Comparing minibinder variants against SarZ

The target is the HTH-type transcriptional regulator SarZ from Eubacteriales.

Target sequence: MNDALESFLYGTQFRRLLEKKLGPIEQQYGLQKIDMRILLFLYKSDDHNTSTDIMQLNMFTRGHISQSLTRLQKKGYIQMIQDQEDRRCTHNYLSEKAGEIIKELKKTFQNIKDIIFENVTEEEQKVLISVVKKVSQNVKNAL

Starting minibinder: SLVQSLSDAQFFAYFFSDERDPSVIVILIIKLLQVYNETDNEDIQEKAFEALIIALKLDDPEVDAKKTWKELDKLMSEIIKELAEDENQ

Here is the predicted structure of the unmutated complex.
Amino acid sequence: MNDALESFLYGTQFRRLLEKKLGPIEQQYGLQKIDMRILLFLYKSDDHNTSTDIMQLNMFTRGHISQSLTRLQKKGYIQMIQDQEDRRCTHNYLSEKAGEIIKELKKTFQNIKDIIFENVTEEEQKVLISVVKKVSQNVKNAL
Amino acid sequence: SLVQSLSDAQFFAYFFSDERDPSVIVILIIKLLQVYNETDNEDIQEKAFEALIIALKLDDPEVDAKKTWKELDKLMSEIIKELAEDENQ
């Protein structure tokens, strides 16, 4: 119990759960973690689909992002269209083929959330949030 | 590493960013407090505390969630970058 709590708070347990649940999708589609992060970014983005916009995923190098975009295009998951007004600007659009991957990601993230919060009620979650708010404000007021 | 821990939380939370989900806020609280407590870099500590305050605003129904989430996501990305630079020293 204490070891599992320490691993979640200070270590790798959340990451290991993500890898365990996302790994089958990576294997099934021949994709890497960065590929799925970019697909999700494009799915959730509100017209911010240029390569420059994607470079804001700054935990990845520009080279890794470029390699990922090329891989996604070659596999048919995105379509790259050069901007008509700025030849240096490329727009990245999700293809219809990416729809199955997005559907699997939705299912998997919901499953991960259900596992993490099994037997943790919304009321308990709200109480935790409230306590953290009060403690944080009390400390701030005292400074 | 703290880089991977916060990056994973950001990735997970981004999926639920338009839903005002208390589960997401709880995960963010846990991971931002981890960063605050485990780094010796005072600049990163200050940013982690500020990010925590912003994450807590997502619970308030009167707050513009879309704007608040964008602010939080940007600050978390800055923290991740600085953590990566700090770990290389």

Every structure and every effect on binding here is a computed prediction, plausible but never measured.

Round 1 applies F12->E/F15->M/D59->P to the starting design, our first reference. Binder F12 and F15 flank target F109, also touching target F14 and L40 respectively, while binder D59 forms salt bridges with target K126 and K133. Is this an upgrade for binding?

Prediction: No, it's a large downgrade. The variant cannot be placed reliably on the target, so there are no new contacts to read. A charge in a hydrophobic patch and a proline in a helix are both plausible causes.

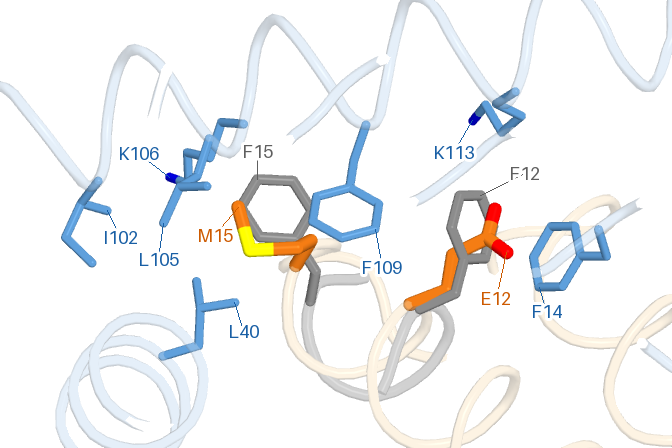
F15->M and F12->E near target F14, L40 and F109, with old side chains in gray, new ones in orange and target residues in blue. In every panel, a dashed line is a polar contact in that particular model; the discussion ignores those that don't recur across predictions.

Round 2 tries Q4->E/V26->M/K66->F. Binder Q4 touches target R15, binder V26 sits among target F117, Q125, L128 and I129, and binder K66 pairs with target D46. Would you expect these mutations to destabilise the complex?

Prediction: Yes, it is likely destabilised. E4 gains a salt bridge to target R15, but M26 loses target I129 and F66 finds no lasting partner. The losses seem to outweigh the gain.

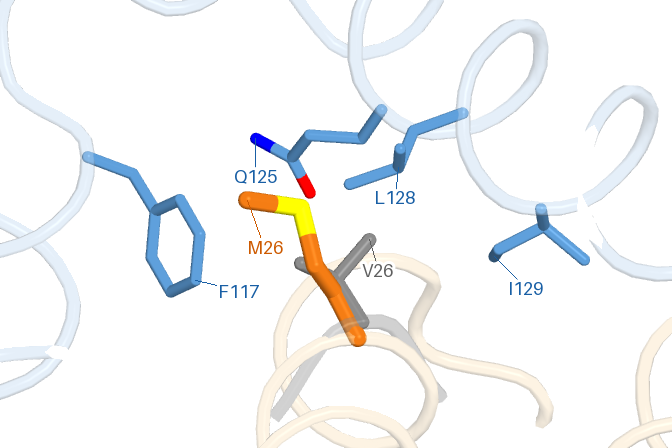
V26->M among target F117, Q125, L128 and I129.

Round 3 makes I53->L in the binder's third helix, where the isoleucine only grazes target S136. Is this variant going to bind worse?

Prediction: No, about equally. Leucine is just as peripheral, so the exchange probably has little to act on.

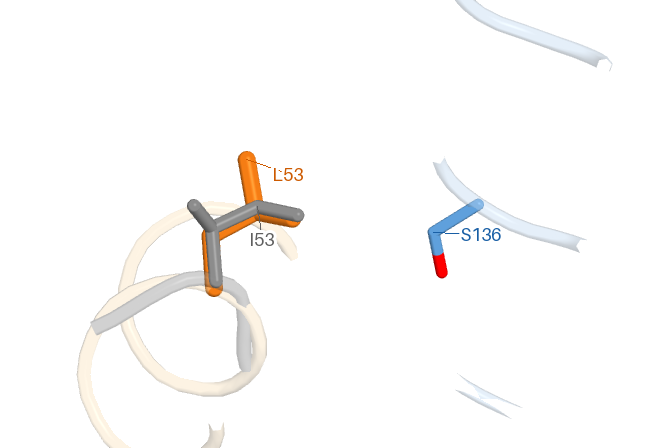
I53->L beside target S136.

Round 4 tests E38->W in the binder's second helix, where the glutamate rests against target Y10. In the model, does this tighten or loosen the complex?

Prediction: Neither, it is essentially unchanged. Tryptophan lies against the same tyrosine, and its larger surface finds no additional partner.

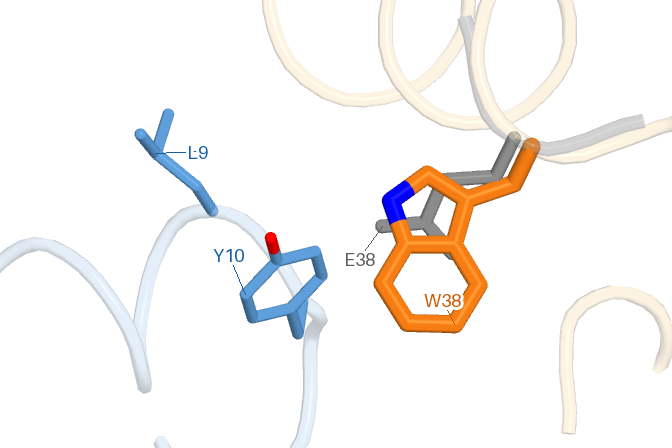
E38->W near target L9 and Y10.

Round 5 combines F11->L/D18->P/I30->R. Binder F11 contacts target R37, L40 and F109, the binder's loop residue D18 pairs with target K44, and binder I30 touches target F8 and L9. Is this an upgrade over the reference?

Prediction: No, it's a downgrade. L11 keeps the same neighbours, but P18 gives up the salt bridge. R30 hydrogen-bonds to the backbone of target F8 while losing target L9. The missing ion pair or the charge in a greasy spot could be responsible.

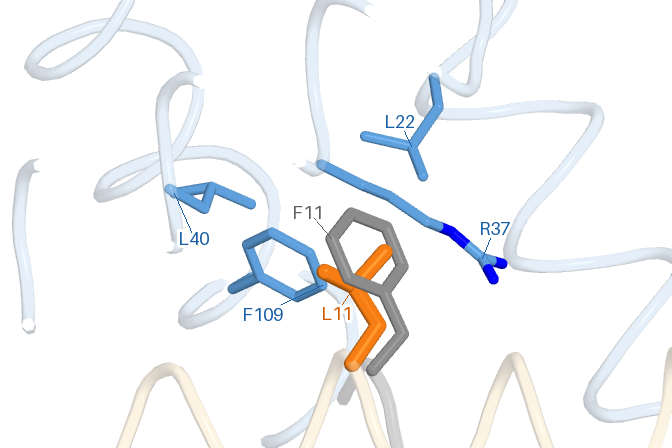
F11->L near target R37, L40 and F109.

Round 6 brings D8->F/S17->Q/I29->Y. Binder D8 lies against target F14, R15 and L18 and pairs with target K33. Binder S17 skims target K44, and binder I29 meets target I129 and V132. Would you expect a less stable complex?

Prediction: Yes, stability likely falls. Binder F8 reaches target E19 and L22 but cannot form the salt bridge, Y29 loses target I129, and Q17 stays marginal. Extra bulk may be a poor substitute for matched charge and shape.

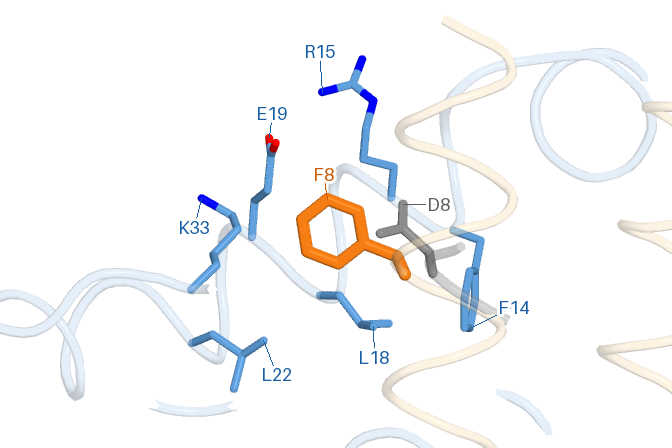
D8->F among target R15, L18, E19, L22 and K33.

Round 7 tries S23->H/V26->Y/S77->Q. Binder S23 hydrogen-bonds to target Q125, binder V26 nestles by target F117, L128 and I129, and binder S77 brushes target N58. Will this variant bind worse?

Prediction: Yes, worse. Y26 and Q77 add hydrogen bonds to the target backbone, but H23 loses the backbone hydrogen bond with target Q125, and binder P22, I25 and D59 also shed contacts. Larger side chains may be crowding the start of the second helix away from the target.

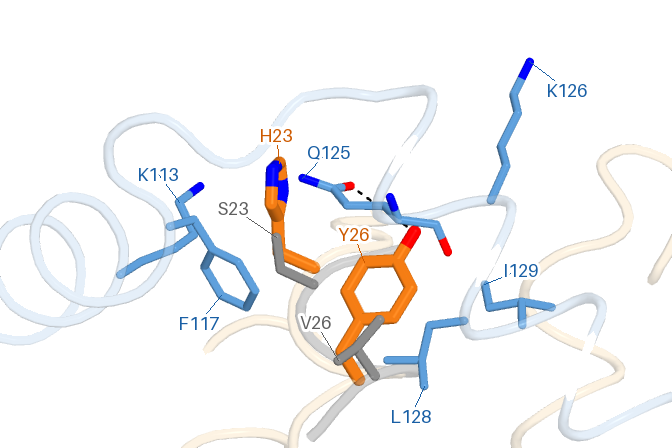
V26->Y and S23->H near target K113, F117, Q125 and I129.

Round 8 makes I30->F in the second helix, where the isoleucine leans on target F8 and L9. Does the modelled complex tighten or loosen?

Prediction: It tightens, and this variant becomes the reference. F30 keeps target L9 and trades target F8 for L128. The ring probably fills the hydrophobic space between these target helices better than isoleucine does.

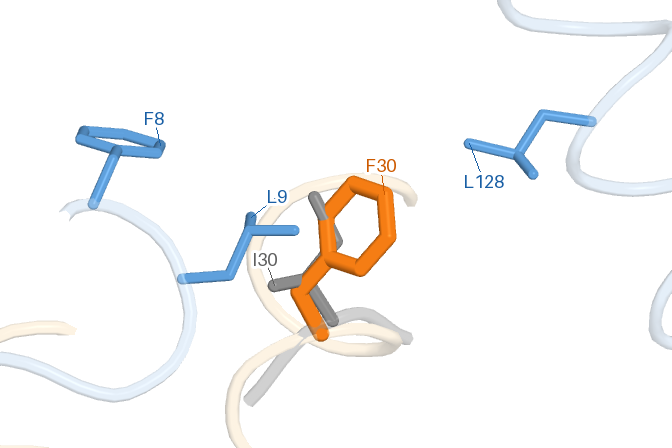
I30->F among target F8, L9 and L128.

Round 9 adds L56->W in the third helix, where the leucine contacts target V132 and K133. Is this an upgrade for binding?

Prediction: Yes, it's an upgrade, and W56 joins F30 in the reference. Tryptophan lies along target K133, S136 and Q137, while binder F30 picks up target L5. The broad ring may make up for the salt bridge lost between binder D59 and target K133.

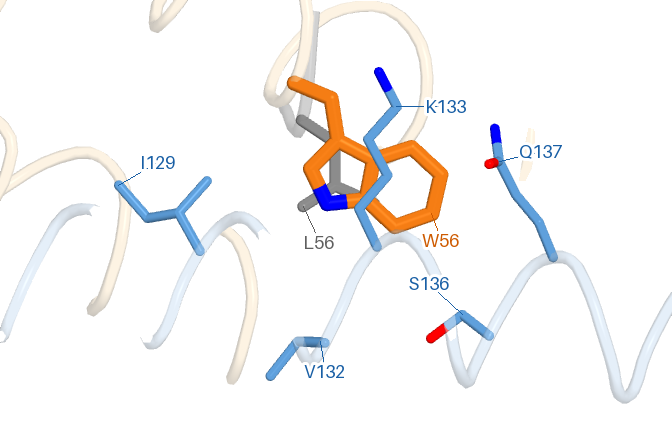
L56->W along target V132, K133, S136 and Q137.

Round 10 changes the first helix with Y14->M/F15->M/F16->Y. Binder Y14 touches target L40, binder F15 sits among target L40, L105, K106 and F109, and binder F16 meets target F109 and K113. Would you expect this to destabilise the complex?

Prediction: No, it is likely stabilised, and all three mutations enter the reference. M14 extends to target F41 and K44. M15 keeps its neighbours and restores a backbone hydrogen bond to target K44, and Y16 bonds to the backbone of target Q110. Flexible methionines may follow this surface well, though the round cannot single out any mutation.

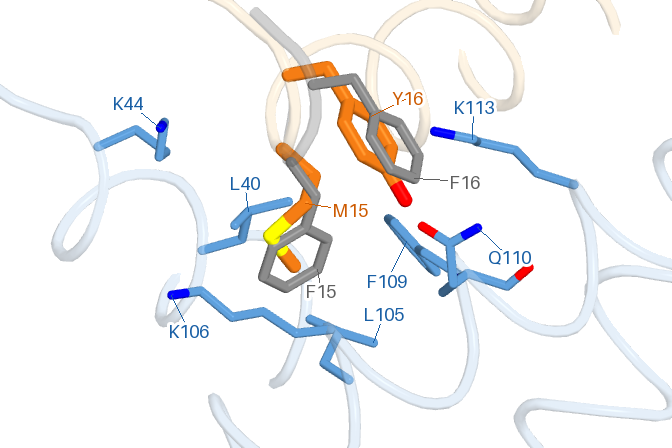
F15->M and F16->Y near target L40, K44, F109 and Q110.

Round 11 tests W56->T, replacing the ring that covers target K133, S136 and Q137. Is the variant going to bind worse?

Prediction: No, about equally, so W56 stays. Threonine touches target V132 and K133, while binder E50 and D60 form salt bridges with target K140 and K133 respectively. These may compensate for the missing ring.

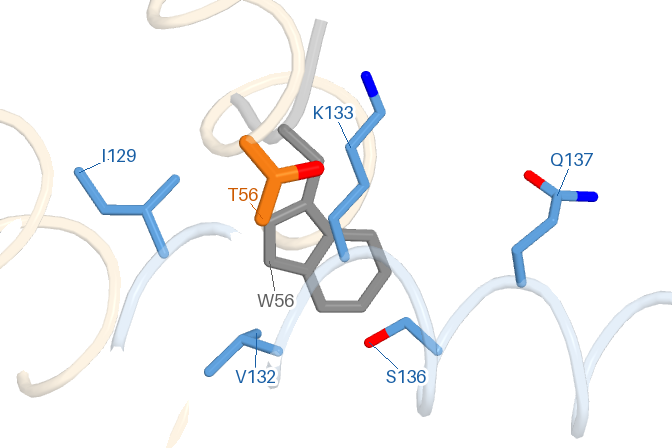
W56->T beside target V132, K133, S136 and Q137.

Round 12 tries W56->L, exchanging the same ring and its contacts for the starting residue. In the model, does that tighten or loosen the complex?

Prediction: Neither. Leucine returns to target V132 and K133, and binder D59 regains its salt bridge to that lysine. Tryptophan's advantage in round 9 may depend on the surrounding sequence, although the contacts don't show why.

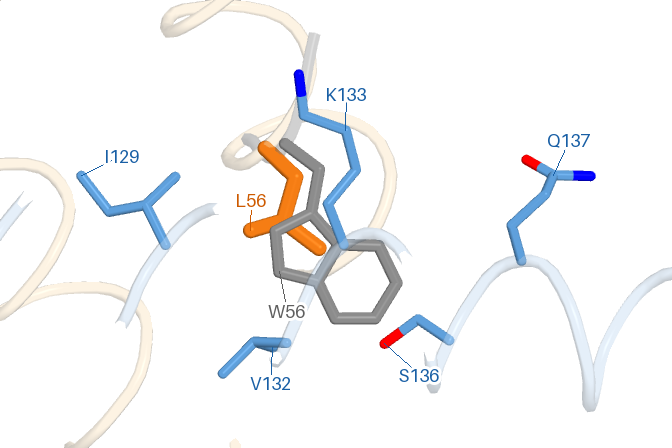
W56->L beside target V132, K133, S136 and Q137.

Round 13 makes Q34->T in the second helix, where the glutamine now only brushes target L9 and G11. Is it an upgrade over the reference?

Prediction: No, it's a sideways move. Threonine hydrogen-bonds to the backbone of target L9, but such a bond may merely replace one made with water.

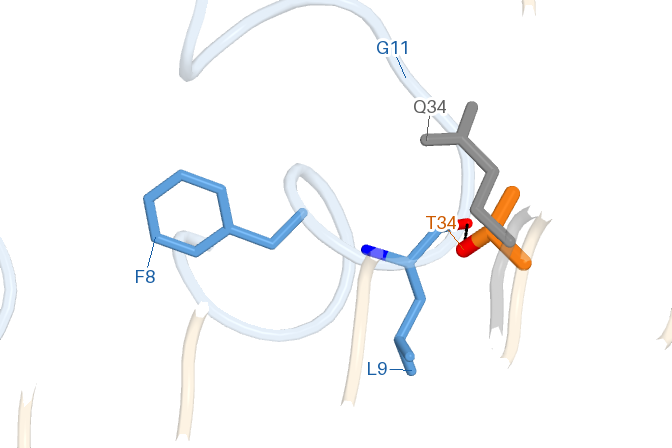
Q34->T near target F8, L9 and G11.

Round 14 combines F30->L/Y36->L/D59->Y. Binder F30 is now surrounded by target L5, F8, L9 and L128, binder Y36 skims target K140, and binder D59 touches target I129. Would you expect the complex to lose stability?

Prediction: Yes, it likely does. Y59 hydrogen-bonds to target K126, but neither leucine holds a lasting contact. Given round 8, losing the ring at position 30 is the likeliest cause, though it is not isolated here.

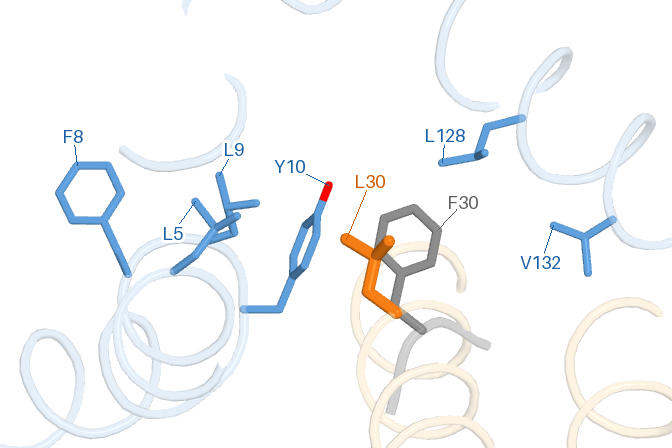
F30->L among target L5, F8, L9 and L128.

Round 15 tests K31->F in the second helix, where the lysine rests on target F14. Will this variant bind worse?

Prediction: No, about equally. Phenylalanine keeps target F14 and adds target G11, but binder I27 loses its own contact with that target ring. Gains and losses across the interface appear to cancel.

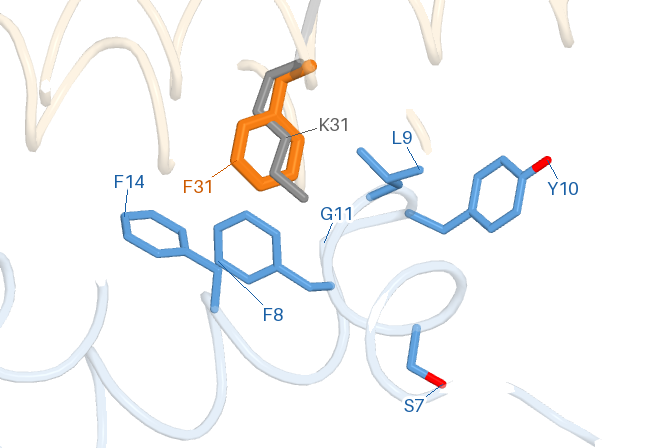
K31->F near target G11 and F14.

Round 16 tries K81->Q in the fourth helix, where the lysine hardly reaches target N58. Does the computed complex tighten or loosen?

Prediction: Neither, it stays much the same. Glutamine is equally remote, suggesting that this charge matters little.

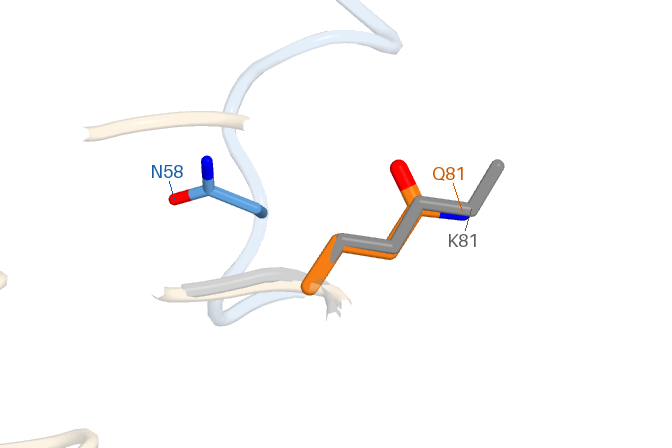
K81->Q beside target N58.

Round 17 makes Y16->F, where the tyrosine lies on target F109 and K113 and hydrogen-bonds to the backbone of target Q110. Is this an upgrade for binding?

Prediction: No, it's a sideways move. Phenylalanine touches the same residues without the hydrogen bond. The hydroxyl looks dispensable, which points to one or both methionines as the source of the gain in round 10.

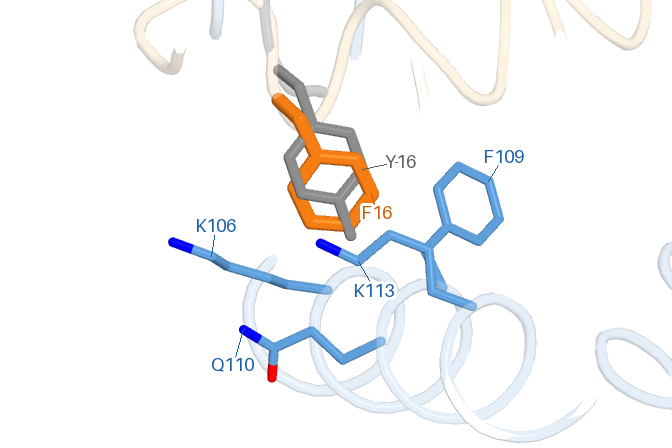
Y16->F near target F109, Q110 and K113.

Round 18 tests P22->I at the start of the second helix, where the proline meets target E122, Q125 and K126. Would you expect it to destabilise the complex?

Prediction: No, stability likely stays the same. Isoleucine adds target I129, but binder S23 loses target K113 and binder V26 loses target L128. The packing seems simply to be redistributed.

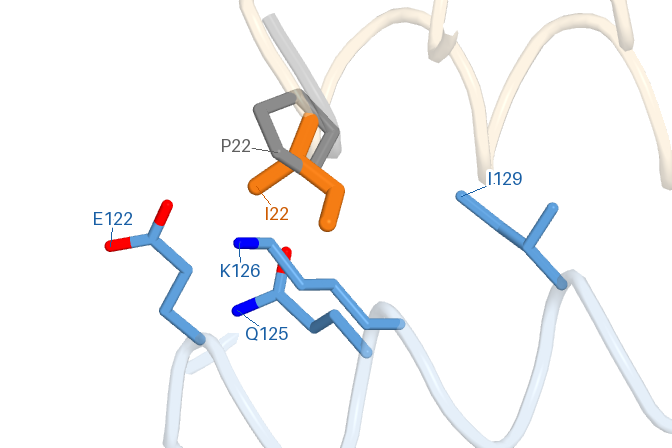
P22->I among target E122, Q125, K126 and I129.

Round 19 tries M15->L, where the methionine contacts target L40, L105, K106 and F109. Is this variant going to bind worse?

Prediction: No, about equally. Leucine loses target L105 but retains the other neighbours and the backbone hydrogen bond to target K44. Either hydrophobic side chain apparently serves.

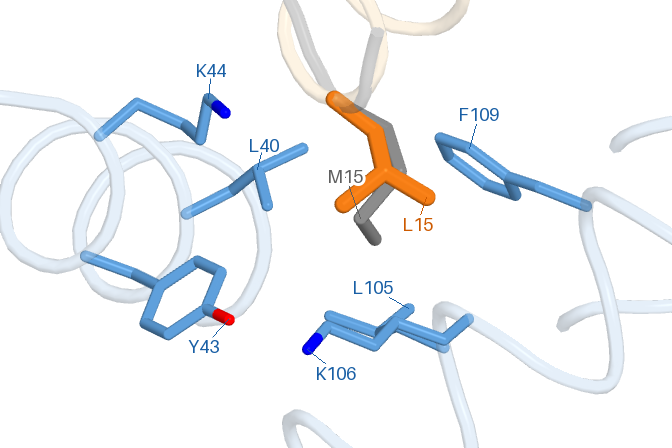
M15->L among target L40, K44, L105, K106 and F109.

The best design overall is the reference from round 10. It carries Y14->M/F15->M/F16->Y/I30->F/L56->W and is predicted to bind far better than the start, with a confidently modelled interface.

Final sequence: SLVQSLSDAQFFAMMYSDERDPSVIVILIFKLLQVYNETDNEDIQEKAFEALIIAWKLDDPEVDAKKTWKELDKLMSEIIKELAEDENQ

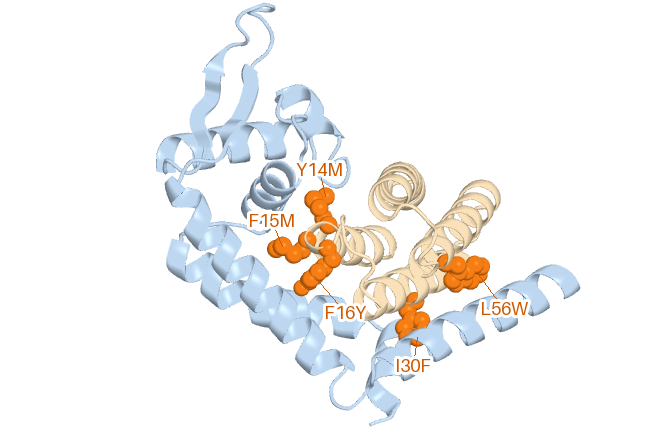
The whole final complex, with the target in pale blue, the binder in pale orange and side chains that differ from the start as orange spheres.

The predictions favor a binder whose first two helices cover SarZ's hydrophobic patches. The clearest preference is phenylalanine at binder position 30, reaching target L5, F8, L9 and L128. Binder F11 and F12 sit around target F109, supported by methionine at 14, methionine or leucine at 15, and tyrosine or phenylalanine at 16. Around this core, the best model pairs binder D8, D18, D21 and K66 with target K33, K44, K113 and D46 respectively. Binder position 56 accepts tryptophan, leucine or threonine in the final background, and the single mutations tried at 22, 31, 34, 38, 53 and 81 make little difference.

The warnings are less certain because they come from combined mutations. The predictions favor keeping charge out of binder positions 12 and 30, avoiding larger side chains at 23, 26 and 29, keeping proline out of the helix at 59, and preserving the salt bridges that border the hydrophobic core.